# Nanobody swaps against a Rieske domain protein

The target is a Rieske domain-containing protein from unclassified Candidatus Melainabacteria, possibly a single domain of a longer chain.

Target sequence: MTLQIKIEKSEVNPGEAKSYQIRDVKIVVCNINGEYFALSDICSHDGGELVLTSGKLVEMCQLECPRHGARFDVKTGKAVRMPAVAPIKIYKVKVLNNVLEIEVPDV

Starting nanobody (VHH) sequence: EVQLLESGGGLVQPGGSLRLSCAASGRTLGIQSMAWFRQAPGKERELVSEINRVNTQLYADSVKGRFTISRDNSKNTLYLQMNSLKPEDTAVYYCNAKDDYRGIKSDYWGQGTLVTVSS

Co-folded model of the target and the binder:
């Protein structure tokens, strides 16, 4: 199955992250100064959700796990603070006018 | 109770297009997601596409790029735009709604609409 998200750019403000879920698939969409990024919303440390509904980026560019404080770089998905060591997946974001399209294959 | 009524099925040539509709009525406030399933003769029912309240969409690989699911909340209507139709798309298409009312989860199904893709 392929997960596809179509949302307006205004749904995610600069410095914010917003979670999107359907079935067992959960992703987070982040806005860094008007540039949009999409990542798995599943912490590589404990398998829990990184963002429950919406949240704010740490240091302008990182996601922080609310349970143990692991951090991930939004642009690359790399773990940047313990206890996480493995990266999380990142996904392509297409911008079409005022709409974001995010495609997650092989879900 | 939620009632689902599909429409828009019919006979179409390969390469053609159809738009299916599913009107939802009754107690619709608890609907969390809606989906299209299909069942071809002699085959099991399969998920075609699903959409939730915030426009997160799933597609079967066999229809990705050809079919588009959408929802009009003002009309409580689910759509499936089917382009570049192939004979293997021939099936009865069913509308499904997943409901959650105060923690009670229910599935509702329409009666189906037949799509035939043939020369």
């Amino acid at each position: 199955m392929t997960l596809q998200i179509k949302i307006e750019k205004s749904e995610v403000n600069p410095g914010e992250a917003k979670s999107y879920q359907i079935r067992d698939v959960k992703i987070v969409v982040c806005n860094i100064n008007g540039e949009y990024f999409a990542l798995s919303d599943i912490c590589s440390h404990d398998g829990g959700e990184l963002v429950l509904t919406s949240g704010k980026l740490v240091e302008m560019c990182q996601l922080e796990c609310p349970r143990h404080g692991a951090r991930f770089d939004v642009k690359t998905g790399k773990a940047v603070r313990m206890p996480a060591v493995a990266p999380i997946k990142i996904y392509k974001v297409k911008v079409l006018n005022n709409v974001l399209e995010i495609e997650v294959p092989d879900v | 109770e939620v009632q689902l009524l599909e429409s828009g099925g019919g006979l179409v040539q390969p390469g053609g297009s159809l738009r299916l509709s599913c009107a939802a009525s009754g107690r619709t406030l608890g609907i969390q997601s809606m989906a299209w399933f299909r069942q071809a003769p002699g085959k099991e029912r399969e998920l075609v596409s699903e959409i939730n309240r915030v426009n997160t969409q799933l597609y079967a690989d066999s229809v990705k790029g050809r079919f588009t699911i959408s929802r009009d909340n003002s009309k409580n209507t689910l759509y499936l735009q089917m382009n570049s139709l192939k004979p293997e798309d021939t099936a009865v298409y069913y509308c499904n709604a997943k409901d959650d009312y105060r923690g009670i989860k229910s599935d509702y199904w329409g009666q189906g609409t037949l799509v035939t893709v043939s020369s």

The site comprises the target's N-terminal strand (Met1 to Ile7), helical Glu11, strand residues Tyr20 to Ile22 and Glu103, and loop residue Arg23. Numbering is sequential along each chain, without an antibody scheme. All structures and effects here are unverified predictions from a structural model.

At the start, the binder's CDR2 residues Glu50, Asn52 and Leu58 meet target Leu3 and Gln21 to Arg23, while framework Leu47 and CDR3 Lys98 also lie by Arg23. Every swap is in the binder and is made on the best design so far.

## Variant 1: p.Gln57Leu

The p.Gln57Leu swap severely compromises predicted affinity for the target. In CDR2, Gln57 only grazes target Gln4 and Lys6, and with leucine there is no reliable docked structure. Such light contacts do not explain the loss. The starting design stays.

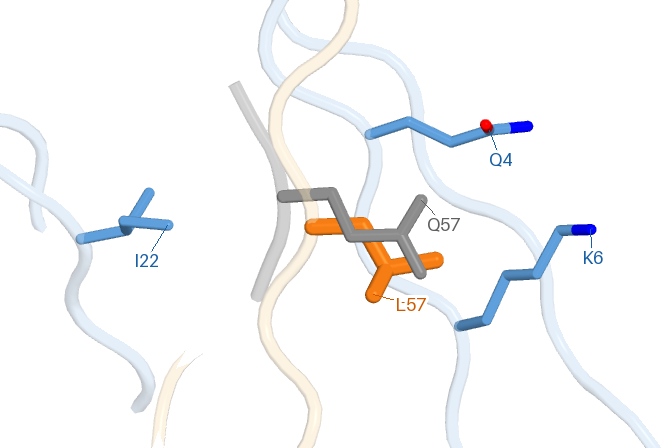
Close-up of p.Gln57Leu near target Gln4, Lys6 and Ile22, with the old side chain gray, the new one orange and target residues blue. These views use one predicted model apiece and draw its polar contacts as dashes; the text follows the consensus of the predictions, so the two can differ.

## Variant 2: p.Leu58Ile + p.Tyr59Lys

The effect of p.Leu58Ile + p.Tyr59Lys on predicted binding is strongly negative. Binder Leu58 rests against target Leu3, Ile22 and Arg23, and Tyr59 brushes Thr2 and Gln4. The variant has no dependable pose. Reshaping one CDR2 side chain or charging the other could be responsible, and neither swap is kept.

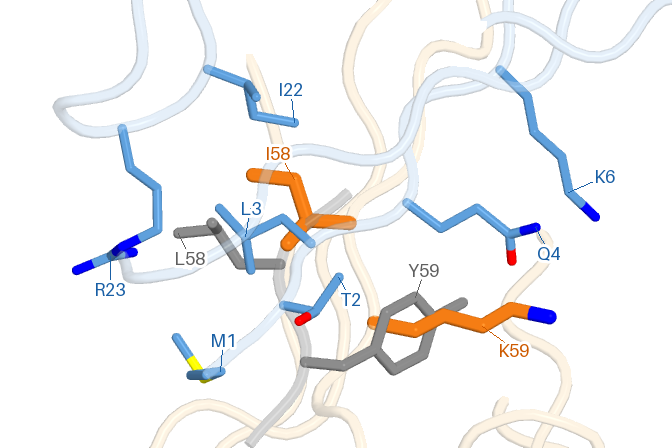
Close-up of p.Leu58Ile + p.Tyr59Lys with target Thr2, Leu3, Gln4, Ile22 and Arg23.

## Variant 3: p.Leu58Arg

Modeled here is p.Leu58Arg, and it appears to impair binding greatly. The binder no longer docks convincingly. Arginine would bring a long, charged side chain to hydrophobic target Leu3 and Ile22, close to positive Arg23, which is probably a poor match. Leu58 stays.

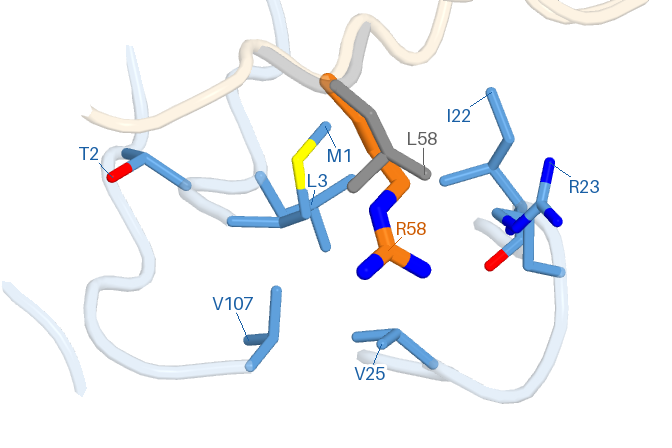
Close-up of p.Leu58Arg, laid onto the earlier pose, with target Leu3, Ile22 and Arg23.

## Variant 4: p.Gln57Leu + p.Lys98Leu

With p.Gln57Leu + p.Lys98Leu in place, the binder is predicted to outperform the best design so far. Leu57 lies against target Lys6, and their backbones hydrogen bond. In CDR3, Lys98 held a positive charge near target Arg23, whereas neutral Leu98 just brushes it. Binder Asp61 also comes near like-charged target Glu103.

Since p.Gln57Leu alone fares badly, p.Lys98Leu makes the difference in this pair, plausibly by relieving repulsion, though it is not tested alone. Both swaps are carried forward.

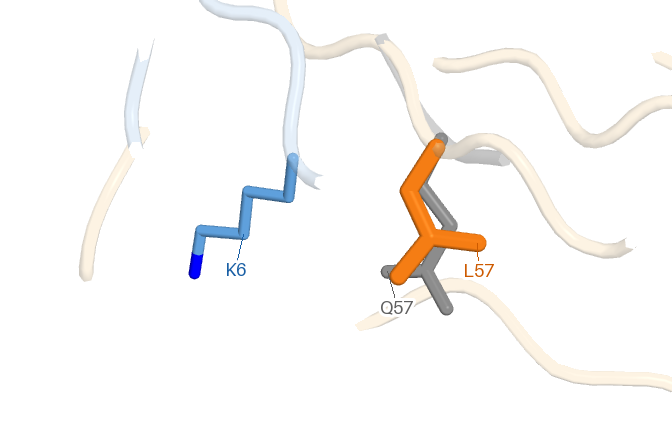
Close-up of p.Gln57Leu beside target Lys6, with the old binder laid onto the new pose.

## Variant 5: p.Thr56Asp + p.Tyr59Met

Predicted affinity class for p.Thr56Asp + p.Tyr59Met: heavily compromised. In the best design so far, CDR2 Thr56 contacts target Ile22, while Tyr59 pairs its backbone with Gln4 and leans on Lys6. No credible complex emerges after the swaps. Either the added charge or the missing ring might matter, and both swaps are dropped.

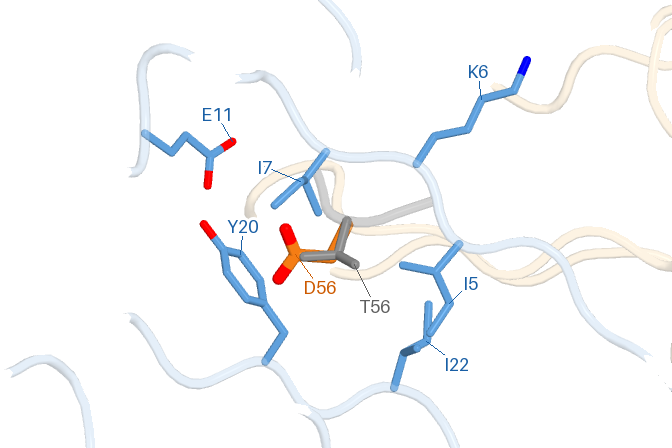
Close-up of p.Thr56Asp, laid onto the earlier pose, with target Ile7, Glu11, Tyr20 and Ile22.

## Variant 6: p.Thr56Asp

The p.Thr56Asp swap sharply compromises modeled affinity. Aspartate alone is enough to leave the docking uncertain, so the previous result says little about Met59. A carboxylate likely pays a high price for shedding water against target Ile22. Thr56 stays.

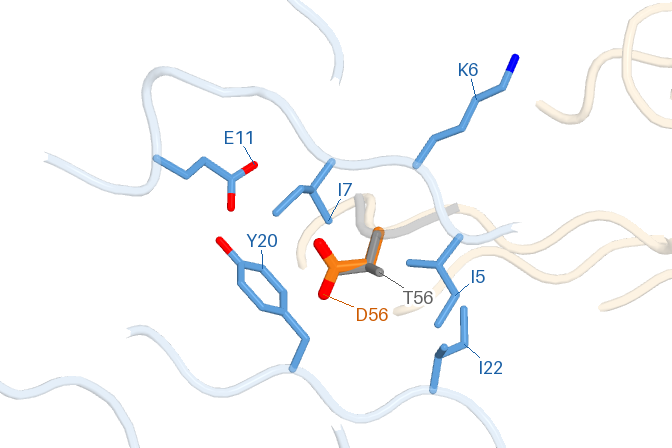
Close-up of p.Thr56Asp, laid onto the earlier pose, among target Ile5, Ile7, Tyr20 and Ile22.

## Variant 7: p.Thr56Val + p.Leu57Asp

The computed effect of p.Thr56Val + p.Leu57Asp on binding is strongly negative. Binder Thr56 sits on target Ile22 and Leu57 pairs with Lys6, but the variant finds no trustworthy pose. Valine preserves threonine's shape, while aspartate is a poor strand former and might disturb the pairing. This variant cannot separate the two, and it is set aside.

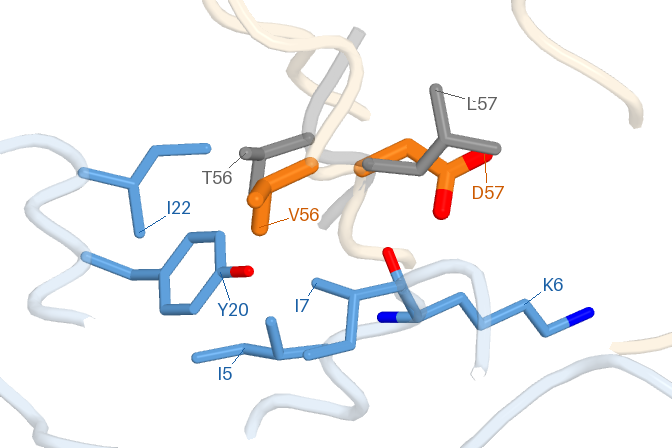
Close-up of p.Thr56Val + p.Leu57Asp with target Lys6, Ile7, Tyr20 and Ile22.

## Variant 8: p.Ile51Phe + p.Leu58Arg

The model here carries p.Ile51Phe + p.Leu58Arg, which appears to impair binding severely. CDR2 Ile51 skims target Ile22, and Leu58 covers Leu3 and Ile22. The variant's placement is unreliable, as it was with Arg58 alone, so the part played by Phe51 is unknown. Neither swap is kept.

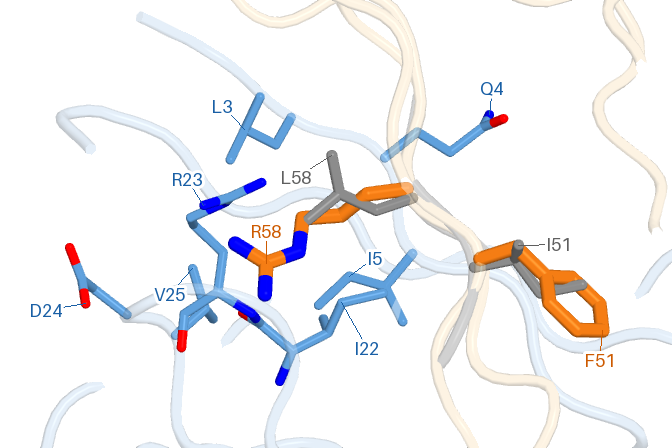
Close-up of p.Ile51Phe + p.Leu58Arg, laid onto the earlier pose, with target Leu3, Ile5, Ile22 and Arg23.

## Variant 9: p.Ala35Gln + p.Asn55Gln

With p.Ala35Gln + p.Asn55Gln, the binder is expected to underperform the best design so far by a wide margin. CDR1 Ala35 has only glancing contact with target Arg23, as does CDR2 Asn55 with Lys6. Both side chains grow and no convincing pose remains, but the contacts do not reveal why. Both swaps are discarded.

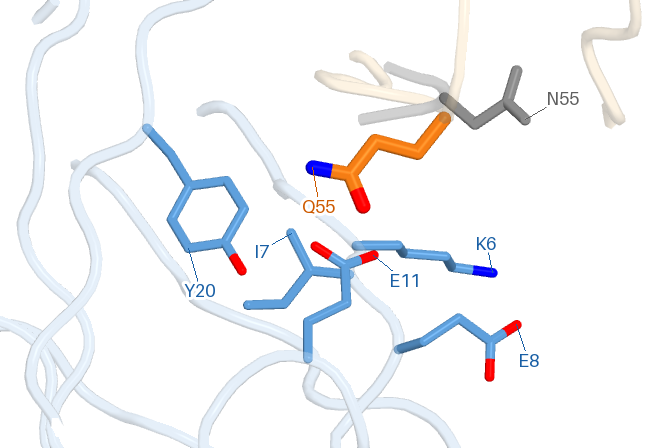
Close-up of p.Asn55Gln, laid onto the earlier pose, near target Lys6, Glu8 and Glu11.

## Variant 10: p.Leu57Ile

Modeled affinity class for p.Leu57Ile: severely compromised. Binder Leu57 makes its backbone hydrogen bond with target Lys6, whereas Ile57 makes one with Gln4. Binder Tyr59 loses its packing against Lys6, and Asp61 loses both its backbone bond to Thr2 and its proximity to Glu103.

This suggests that the paired strands slip out of register. Branching next to the backbone may play a part, although isoleucine usually suits strands. Leu57 stays.

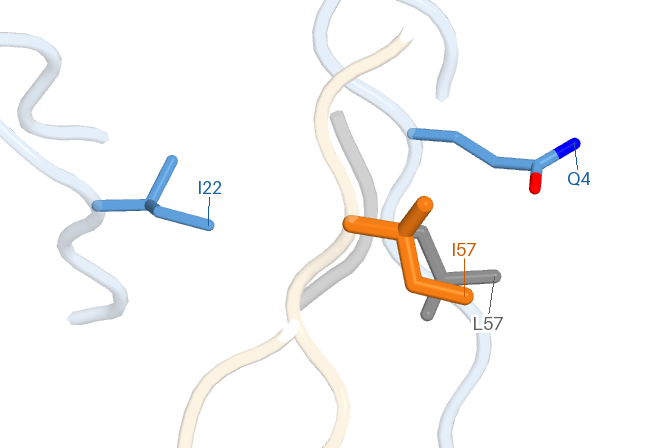
Close-up of p.Leu57Ile with target Gln4 and Ile22, the old binder laid onto the new pose.

## Variant 11: p.Thr56Val

The p.Thr56Val swap boosts predicted affinity for the target. Where binder Thr56 reaches only target Ile22, Val56 nestles against Ile7, Tyr20 and Ile22. Trading a hydroxyl for a methyl at similar size seems to suit this hydrophobic patch, consistent with aspartate's poor showing. It also points to Asp57 as the liability in variant 7. Val56 is carried forward.

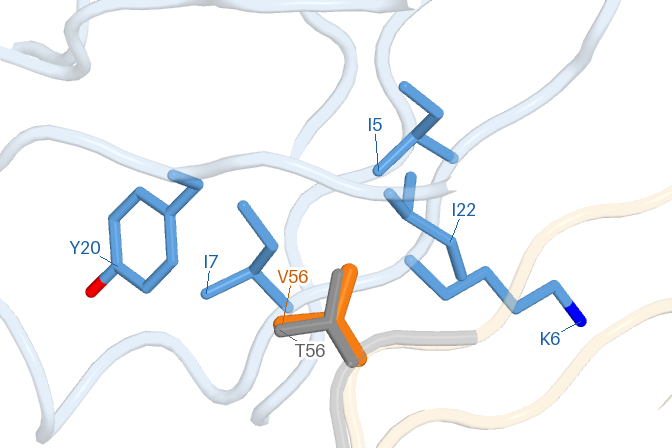
Close-up of p.Thr56Val with target Ile7, Tyr20 and Ile22.

## Variant 12: p.Asn55Pro

The predicted effect of p.Asn55Pro on binding is positive. Like Asn55, Pro55 scarcely reaches target Lys6. The gains lie elsewhere: binder Val54 now contacts target Glu11, and Leu98 settles against Arg23. Proline restricts the backbone and may hold the CDR2 turn in a shape that fits the site. Pro55 joins the best design so far.

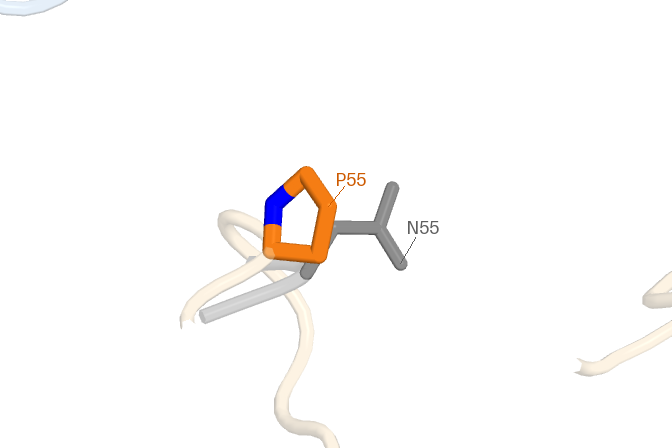
Close-up of p.Asn55Pro, with no target residue close enough to be drawn.

## Variant 13: p.Leu58Ala

Modeled in this case is p.Leu58Ala, and it appears to leave binding essentially unaffected. Ala58 retains contact with target Ile22 but gives up Leu3, which binder framework Leu47 now touches. That substitute contact may offset the smaller side chain. With no clear gain, Leu58 stays.

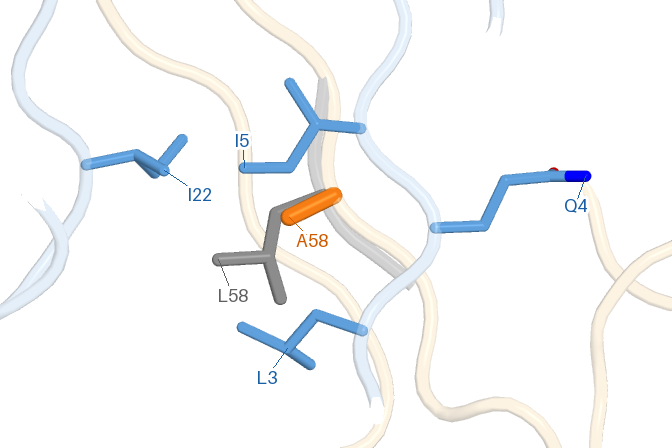
Close-up of p.Leu58Ala with target Leu3, Ile5 and Ile22.

## Variant 14: p.Asn52Leu

With p.Asn52Leu in place, the binder falls far below the best design so far in predicted binding. CDR2 Asn52 hydrogen bonds to the backbone of target Gln21 and lies against Ile22. With leucine, the docking is unresolved. A branched nonpolar group may fit poorly against this exposed backbone, to which it cannot hydrogen bond. Asn52 stays.

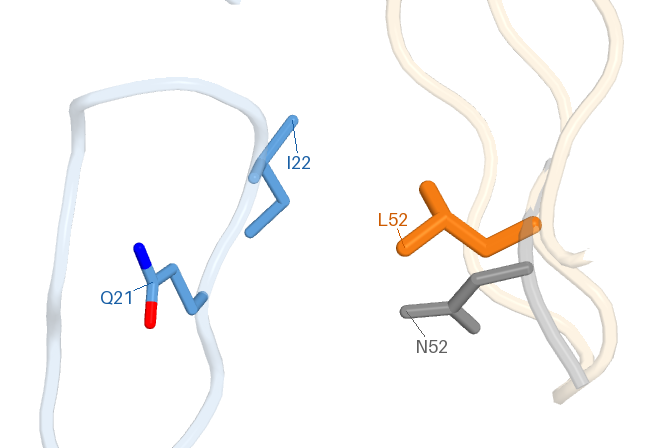
Close-up of p.Asn52Leu with target Gln21 and Ile22.

## Variant 15: p.Leu57Glu

Computed affinity class for p.Leu57Glu: about unaltered. Glu57 keeps the backbone hydrogen bond to target Lys6 but not the packing, and binder Leu98 loses its packing against Arg23. Preserving the strand pairing seems to matter more here than hydrophobicity, and negative charge alone is unlikely to explain the Asp57 result. Leu57 is retained.

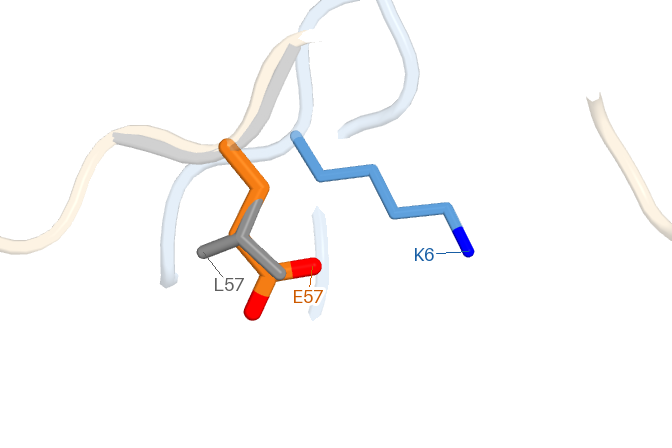
Close-up of p.Leu57Glu beside target Lys6.

## Variant 16: p.Glu50Tyr

The p.Glu50Tyr swap greatly compromises expected affinity. Tyr50 still lies against target Ile22 and Arg23, but it cannot make the salt bridge that CDR2 Glu50 forms with Arg23. Binder Asn52 also loses its bond to Gln21, and Leu98 its packing on Arg23. An aromatic ring apparently cannot stand in for the charge pair, so Glu50 stays.

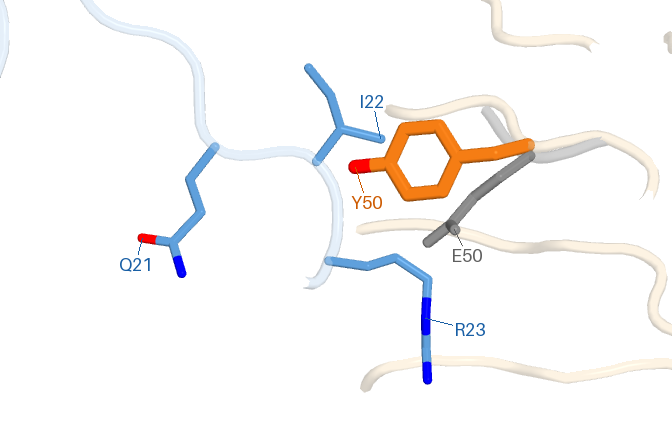
Close-up of p.Glu50Tyr with target Gln21, Ile22 and Arg23.

## Variant 17: p.Leu58Val

The modeled effect of p.Leu58Val on binding is roughly neutral. Val58 keeps target Leu3 and Ile22 and adds Ile5, while binder Glu50 loses contact with Ile22 and Asn52 loses its bond to Gln21. Gains and losses may cancel. The Asn52 bond thus looks dispensable here, so its absence may not fully explain variant 14. Leu58 stays.

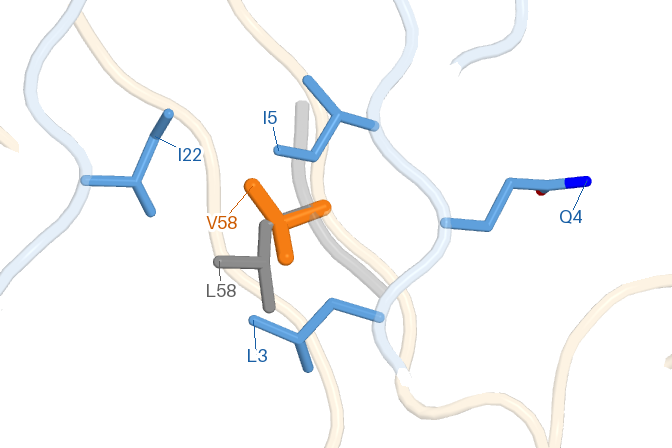
Close-up of p.Leu58Val with target Leu3, Ile5 and Ile22.

## Variant 18: p.Ile51Leu + p.Leu58Glu

This model carries p.Ile51Leu + p.Leu58Glu, and the pair appears to impair binding severely. Binder Ile51 lightly touches target Ile22, and Leu58 rests on Leu3 and Ile22. The variant has no reliable pose. Charge on that hydrophobic surface is the likelier cause, echoing Arg58, but Leu51 cannot be excluded. Neither swap is kept.

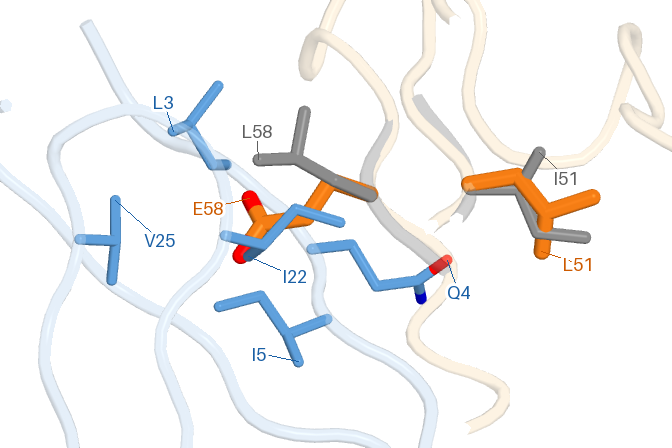
Close-up of p.Ile51Leu + p.Leu58Glu, laid onto the earlier pose, with target Leu3, Ile5 and Ile22.

## Variant 19: p.Val56Tyr + p.Asn96Lys

With p.Val56Tyr + p.Asn96Lys, the binder is predicted to trail the best design so far badly. Val56 fits against target Ile7, Tyr20 and Ile22, and CDR3 Asn96 hydrogen bonds to Arg23. The variant does not dock dependably. Tyrosine may overfill the patch and lysine may repel Arg23, but their effects are not separated. Both are dropped.

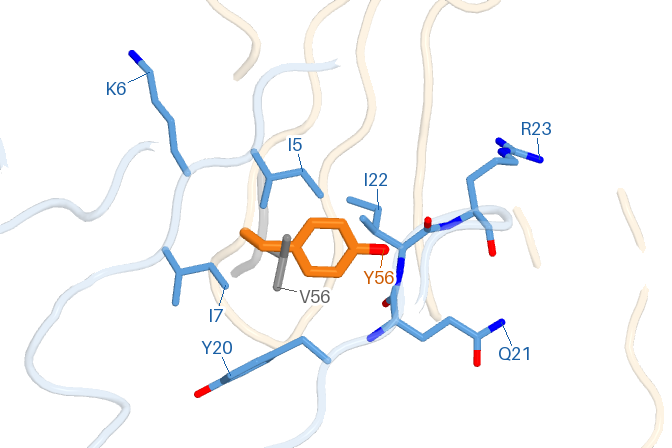
Close-up of p.Val56Tyr, laid onto the earlier pose, with target Ile7, Tyr20 and Ile22.

## The final design

The overall best is variant 12, carrying p.Asn55Pro + p.Thr56Val + p.Gln57Leu + p.Lys98Leu. It is predicted to bind far better than the starting design, with a confidently modeled interface.

Final sequence: EVQLLESGGGLVQPGGSLRLSCAASGRTLGIQSMAWFRQAPGKERELVSEINRVPVLLYADSVKGRFTISRDNSKNTLYLQMNSLKPEDTAVYYCNALDDYRGIKSDYWGQGTLVTVSS

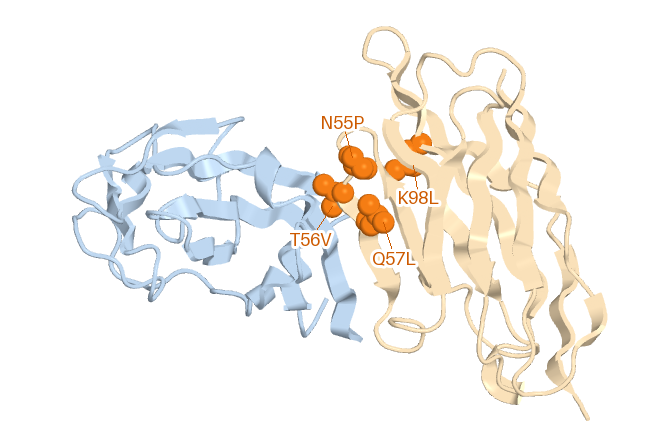
The whole final complex, with the target pale blue, the binder pale orange and side chains that differ from the start as orange spheres.

## What this target wants from a binder

The predictions favor a binder strand paired with the target's N-terminal strand: Leu57 with Lys6, Tyr59 with Gln4 and framework Asp61 with Thr2, alongside a salt bridge from binder Lys64 to target Glu103. Position 57 accepts leucine or glutamate, while isoleucine and probably aspartate are disfavored.

They also favor compact nonpolar side chains on the target's hydrophobic surface. Binder position 56 does best with valine against Ile7, Tyr20 and Ile22, and position 58 takes leucine, valine or alanine by Ile22. Proline at 55 seems to help indirectly, with Val54 reaching target Glu11 and Tyr20.

Around target Arg23, the preferred binder residues are acidic Glu50, polar Asn96 and uncharged Leu98 and Phe37, with Asn52 facing the nearby Gln21 backbone. The predictions argue against charge at 56 or 58, leucine at 52, loss of the acid at 50 and, more tentatively, lysine near Arg23.